Antibody Fv variants against green algal profilin

The starting design is an antibody Fv modelled with loops from both chains resting against strands and loops of its target, profilin from core chlorophytes. All structures and binding outcomes here come from computation, not from measurement.

Target sequence: MSQASIAEAAKVALKDASRFLFFNEQGAVLASSFTVEPSELKPLEALYSDRDEAIKHGMVVLGTRYEVHRHHPPLIYGRTMGAVPEESEGCAICKIAKGLDGQACYGLITYQMPNISARMVPMLQKFCQEHLEAK

Starting design: VH: EVQLVESGGGLVQPGGSLKLSCAASGFTFSSYSMNWVRQAPGKGLEWVARINVSLPTADTYYADSVKDRFTISRDDSKNTAYLQMNNLKTEDTAVYYCARLNRINPGGSDYWGQGTLVTVSS VL: QTVVTQEPSLTVSPGGTVTLTCGSSTGAVEYLDDVNWVQQKPGQAPRGLIGSLGRLASGTPARFSGSLLGGKAALTLSGVQPEDEAEYYCLLRYSRVWVFGGGTKLTVL

Modelled complex:
């Protein structure tokens, strides 16, 4: 899969997400809807190493922290801390352990109301399985 | 309600130092990056510095015009961002605003304070 | 030196439509997520107008919209009102830094 192919597929399948980011364990961006802050990639991978540390530190995307509400690998998700309801946003990440080029790959989305985790998280996981998993 | 209140501005001579504060309320301060933006009299806006959330330390970034002279910091226990300004020059004369960077919600990315005036003059 | 370029001034009649543009010296503006718009009326602090992804700030009228147009960021006002007379700044994100455009002074006549 090329970066252009993954990005075009994400624009269709994940159209209700506010943002998407797909990357691998070597720090290569596979597709993104925004300019990625390079320093944020390794902390996102680290969410999968220690559940207690992930819950303590949360997820950070574009300098904004999201509280981890569910830590159930391959899925980790939650929402913004302390935001008023209309400003609240969800964030979900999915790990594909056996991804493209034999590397672990990660898919991340953010989403705003009325889109909720019950709908968006399964869509992210399906997309990651279809596009990031090794054949 | 989100509020940002800048303080610490004043008159200072070239070569002097000043420390600005931005007191935040109405949101979870530790979850947001913060910006300093300035506006010289009669001129446009200029981004000055950003401080990200801590992980476990906070990354900082500066405009070239202030790099090595200004230091942005935050104290999450006090809900306050700071801008330490050293070796001030006359071209640093401006109203200094703090602003919350919010990329989560429409319209939330740009909550701004009312600003504090810094005048650098002999 | 990264330069972000906006029209210095534009004039529009009440009820008219105007588009302000915002170009980058480094190339095409590729991501709407990197674009913010800020409004400043005389004697006032700036306020967020359009945030990331073309999303309207709280209190921003629906006549404002943000988009990408021909490799530039664009702010379109449809059905302009007299109170829209202001200076409009685009703000572009370049990975770790932000750069303001020079601002567009919009006159409503």

Numbering is sequential along each chain, not by an antibody scheme. The heavy chain lies along target V60 to R65 and reaches target E37 and S39. The light chain covers target S33 to T35, and both chains meet target R19. Each mutant is built on and compared with the current lead, initially the starting design.

Predicted binding after light-chain D33E is much weaker. The aspartate forms a salt bridge with target R19 and rests against target R19 and F34. Glutamate keeps the charge but adds a methylene, and the mutant cannot be placed reliably. The site probably has room only for the shorter acid.

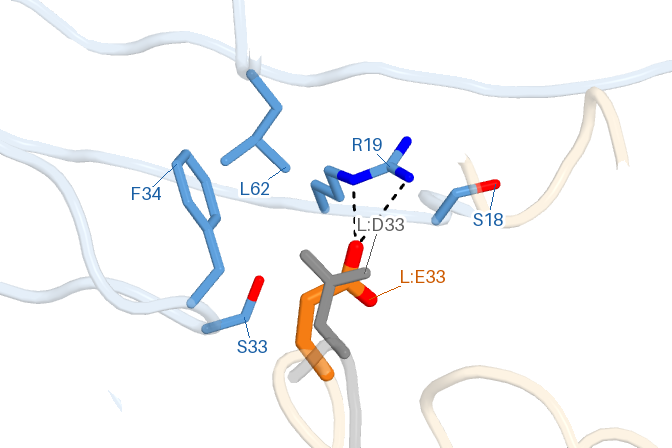
Light-chain D33E, with the old side chain gray, the new one orange, and target residues including R19 and F34 blue. These views use one predicted model apiece and draw its polar contacts as dashes; the description keeps to bonds found in a majority of the models.

Introducing heavy-chain R103Q is expected to raise binding. Glutamine keeps the backbone hydrogen bond to target R19, adds one to target T64 and settles against target L62. Light-chain D34 also gains a hydrogen bond to the target T35 backbone, while light-chain R93 stops packing against target E37. A neutral side chain may sit more comfortably beside the target's arginine. This mutant becomes the current lead.

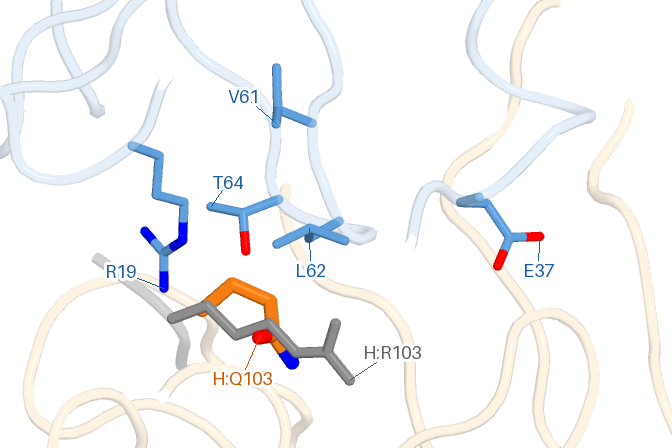
Heavy-chain R103Q with target R19, L62 and T64.

With light-chain Y31H, modelled binding deteriorates versus the current lead. Both rings lie against target S33 and F34, so the contacts do not explain the loss. The smaller, more polar histidine may cover this patch less well. Tyrosine stays.

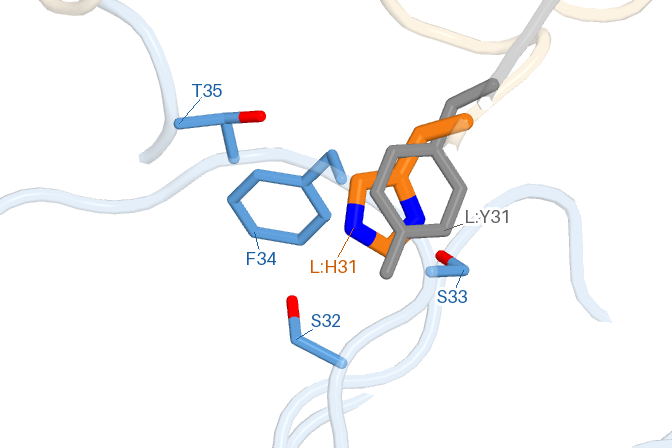
Light-chain Y31H with target S32 to T35.

Light-chain R55Y hurts predicted binding badly. The arginine hydrogen-bonds to target S18 and Q112, despite lying near the like charge of target R19. Tyrosine removes that repulsion but yields no dependable binding geometry, perhaps because a rigid ring cannot reach the same partners.

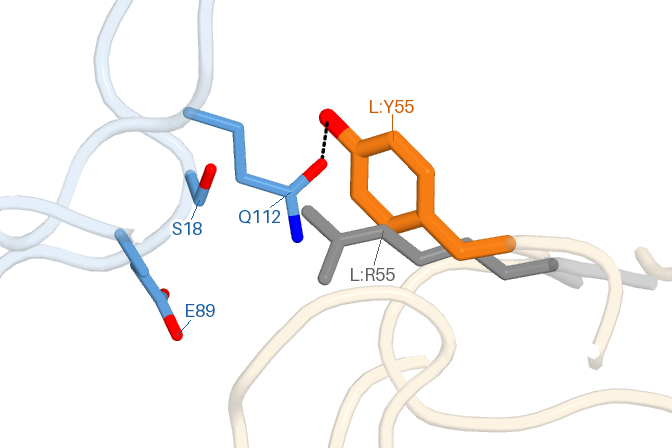
Light-chain R55Y with target S18, E89 and Q112.

If you make heavy-chain L101I, computed binding goes down. The leucine only grazes target T64, yet the mutant's position on profilin is uncertain. So slight a contact explains little; branching nearer the backbone might disturb the shape of CDR-H3.

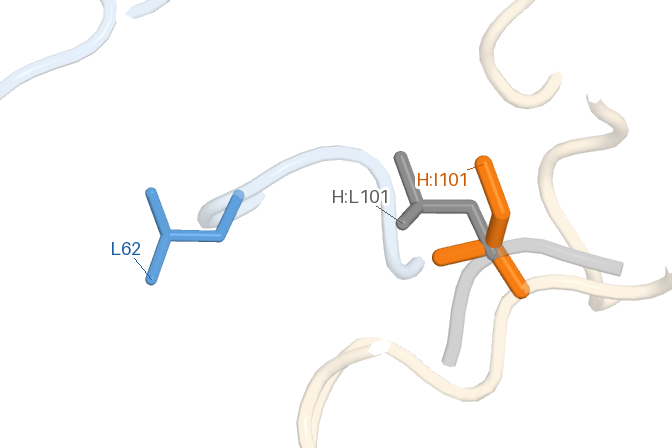
Heavy-chain L101I laid onto the earlier design's pose, with target L62.

After heavy-chain I104Y, the Fv is predicted to bind less readily. Isoleucine lies against target T64, T80 and E89. Tyrosine keeps the backbone hydrogen bond to target Q112 and adds packing against target E87 and Q112, but leaves T64. Heavy-chain Q103 also loses target L62, and light-chain R55 its hydrogen bond to target S18. The bulky ring seems to gain contact at its neighbours' expense.

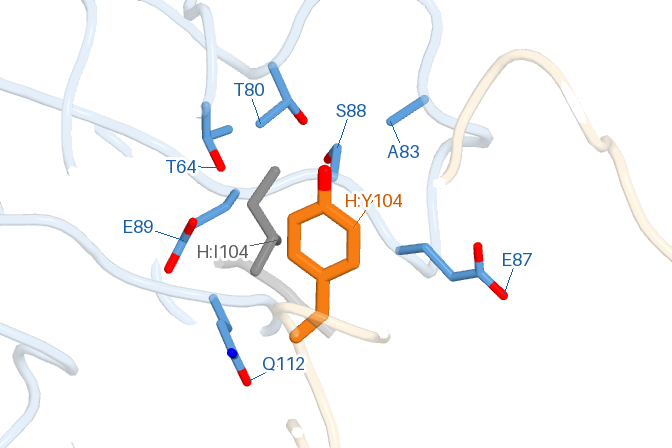
Heavy-chain I104Y with target T64, T80, E87, E89 and Q112.

Modelled binding after light-chain D34L is far weaker. The aspartate hydrogen-bonds to both the backbone and side chain of target T35. A leucine side chain can do neither, a likely reason the mutant finds no convincing fit.

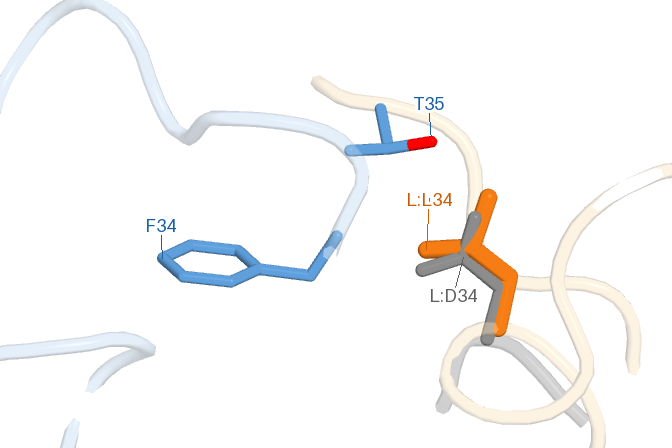
Light-chain D34L laid onto the earlier design's pose, with target F34 and T35.

Introducing light-chain R93L is expected to lower binding sharply. In the current lead the arginine leans on target L62, and in the starting design it also engages target T35 and E37. Leucine might seem a good partner for L62, but no trustworthy complex emerges. Arginine's reach or polar tip may be needed here.

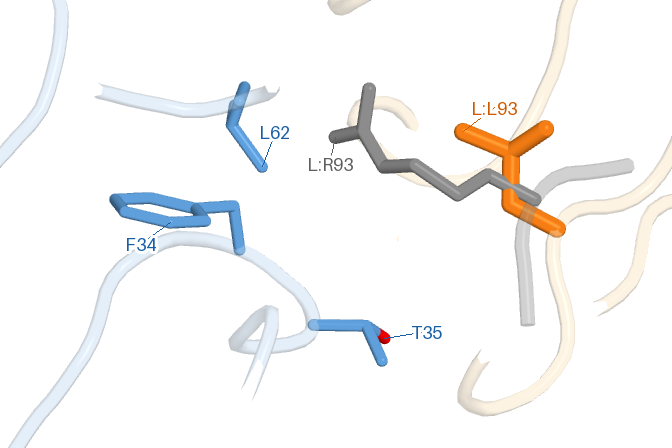
Light-chain R93L laid onto the earlier design's pose, with target F34, T35 and L62.

With heavy-chain N105T, predicted binding improves greatly. Neither residue does much directly: asparagine skims target E87 and Q112, and threonine skims target E87 and E89. The larger change is next door, where heavy-chain I104 leaves target T80 and nestles against target R19, V61 and L62. The edit probably lets the loop seat that isoleucine better. This mutant, which also carries R103Q, becomes the current lead.

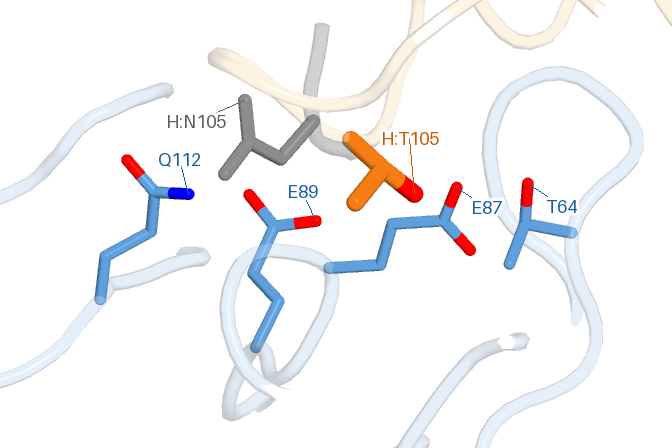
Heavy-chain N105T with target T64, E87, E89 and Q112.

Heavy-chain L55D hurts computed binding. Leucine covers target H57 and V60, whereas aspartate only brushes them and target P43. Heavy-chain S31 gains contact with target R65, but heavy-chain I104 loses target T64. A short, charged side chain is presumably a poor match for the nonpolar valine.

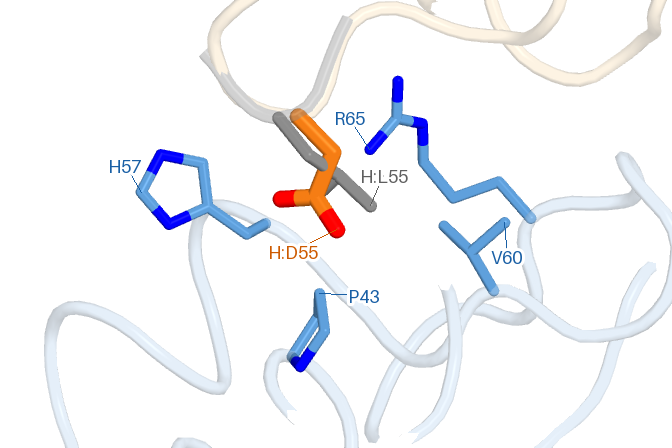
Heavy-chain L55D with target P43, H57, V60 and R65.

If you make heavy-chain T105G, predicted binding stays about where it is. Faint contact with target E87 and E89 gives way to faint contact with target Q112. Since glycine serves about as well, the earlier gain may owe more to removing asparagine than to adding threonine. The current lead keeps T105.

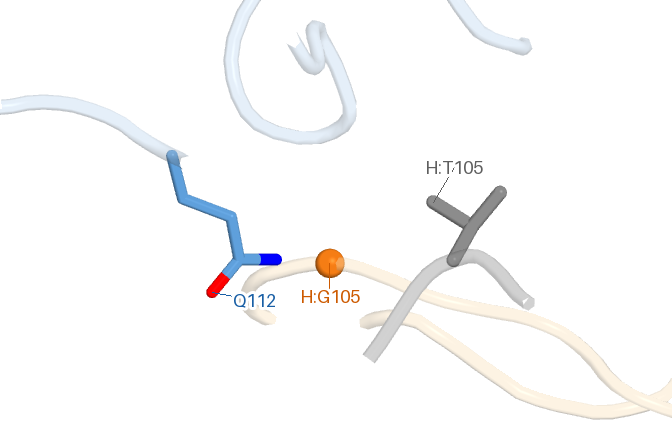
Heavy-chain T105G with target Q112, the old binder laid onto the new pose.

Given heavy-chain P106H, the modelled Fv binds far less readily. Proline rests on target Q112; histidine instead meets target T64 and hydrogen-bonds to target Y66 and E89. Meanwhile heavy-chain I104 comes away from target R19, V61 and L62. The new polar contacts apparently cannot pay for that lost packing.

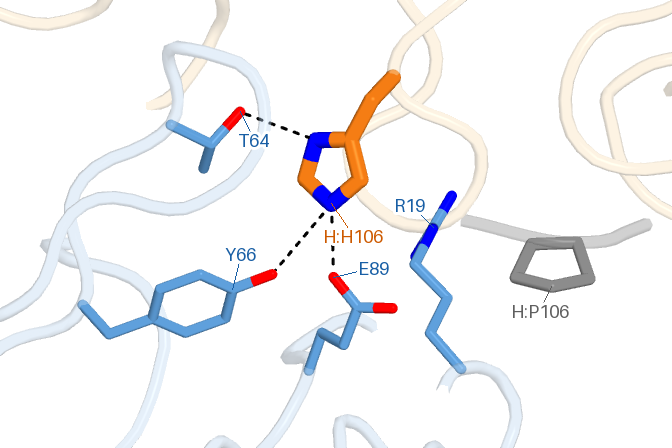
Heavy-chain P106H with target T64, Y66 and E89, the old binder laid onto the new pose.

Predicted binding after heavy-chain P106G is weaker. Glycine gives up target Q112 and has no lasting contact of its own. Heavy-chain I104 trades target R19 and V61 for T80, and heavy-chain L55 loses target H57. Both replacements for proline unsettle I104, suggesting that its rigid ring holds the loop in shape.

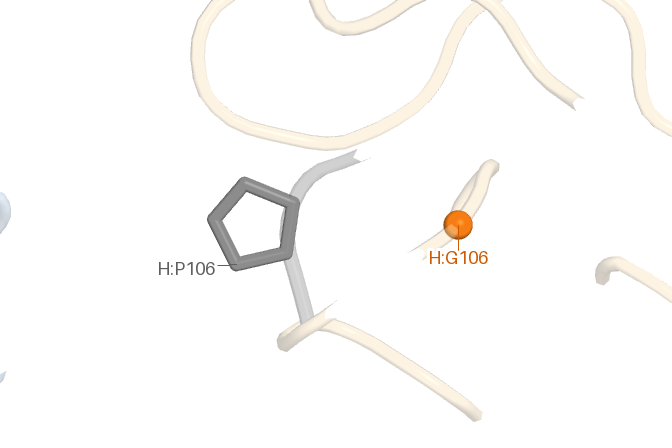
Heavy-chain P106G, the old binder laid onto the new pose, with no target residue near enough to draw.

Introducing heavy-chain I104L is expected to lower binding steeply. Isoleucine fits against target R19, V61, L62 and T64. Leucine instead touches target E89 and makes a backbone hydrogen bond to target R19. Hydrogen bonds from heavy-chain S30 to target R65 and heavy-chain N52 to target E37 also disappear. Together with the tyrosine mutant, this suggests that isoleucine's beta-branched shape matters beyond its hydrophobicity.

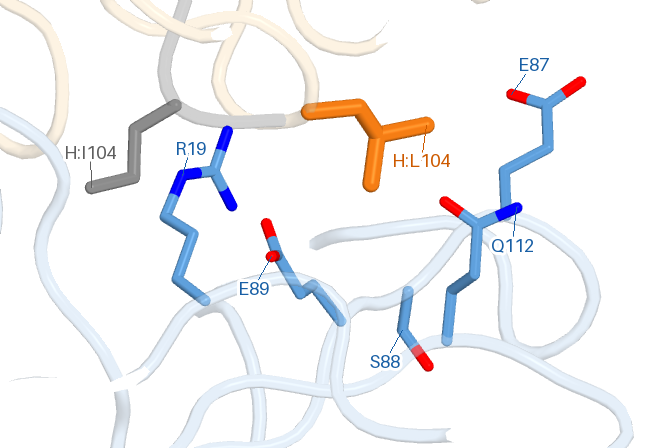
Heavy-chain I104L with target R19 and E87 to E89, the old binder laid onto the new pose.

With light-chain Y31N, computed binding deteriorates severely. Tyrosine spreads over target S33, F34 and T35, while asparagine offers only a hydrogen bond to the S33 backbone. Heavy-chain N52, V53 and L55 also lose contacts with target E37, R65 and H57, respectively. The milder loss with histidine, though from an earlier lead, fits a preference for a broad aromatic ring.

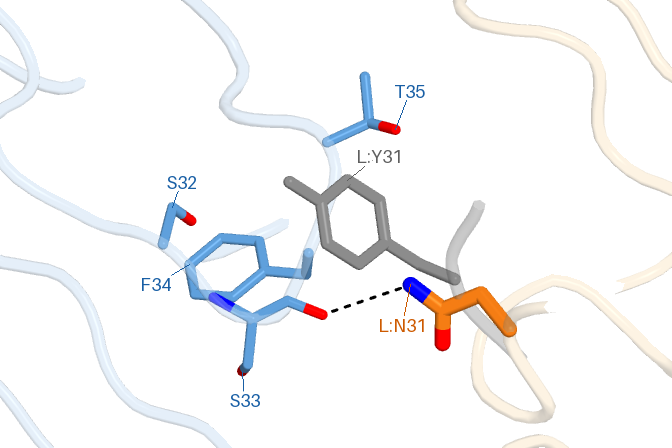
Light-chain Y31N with target S32 to T35.

Heavy-chain S54T neither helps nor hurts predicted binding appreciably. Both residues make the same backbone hydrogen bond to target R65, and the extra methyl appears to be tolerated. The current lead keeps serine.

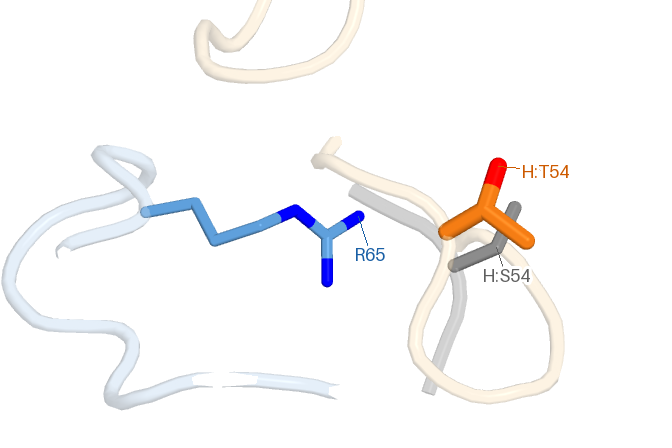
Heavy-chain S54T with target R65.

If you make light-chain D34M, modelled binding goes down a long way. The aspartate sits against target T35 and hydrogen-bonds to its backbone and side chain; with methionine, the complex is poorly defined. A flexible nonpolar side chain fares much as leucine does, again pointing to a need for those hydrogen bonds.

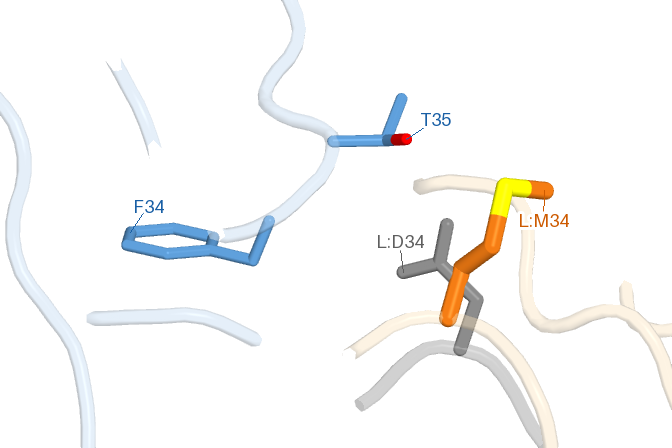
Light-chain D34M with target F34 and T35.

The best design overall carries heavy-chain R103Q and N105T, and its predicted binding is far better than the starting design's, with a confidently modelled interface.

Final design: VH: EVQLVESGGGLVQPGGSLKLSCAASGFTFSSYSMNWVRQAPGKGLEWVARINVSLPTADTYYADSVKDRFTISRDDSKNTAYLQMNNLKTEDTAVYYCARLNQITPGGSDYWGQGTLVTVSS VL: QTVVTQEPSLTVSPGGTVTLTCGSSTGAVEYLDDVNWVQQKPGQAPRGLIGSLGRLASGTPARFSGSLLGGKAALTLSGVQPEDEAEYYCLLRYSRVWVFGGGTKLTVL

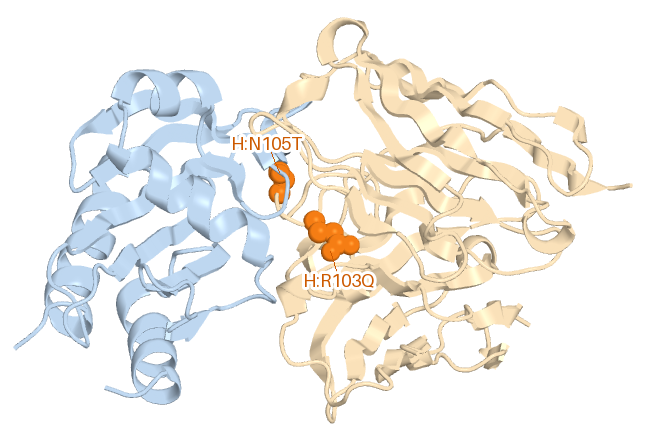
The whole final complex, with profilin pale blue, the Fv pale orange, and the heavy-chain R103Q and N105T side chains as orange spheres.

Against this profilin, the predictions favor a CDR-H3 that seats heavy-chain I104 against target R19, V61, L62 and T64. Around it, they prefer glutamine to arginine at heavy-chain 103, threonine or glycine to asparagine at 105, proline at 106 and leucine at 101. Heavy-chain 55 does better with nonpolar leucine than with an acid beside target V60, while heavy-chain 54 accepts serine or threonine.

On the light chain, they favor a broad aromatic ring at 31 over target S33 to T35, a short acid at 33 for target R19, a hydrogen-bonding aspartate at 34 for target T35, and arginines at 55 and 93. They argue against swapping those charged residues for nonpolar or aromatic ones, and against adding contacts that pull heavy-chain I104 out of place. Even close substitutions, such as glutamate at light-chain 33 or leucine at heavy-chain 104, carry a large predicted cost.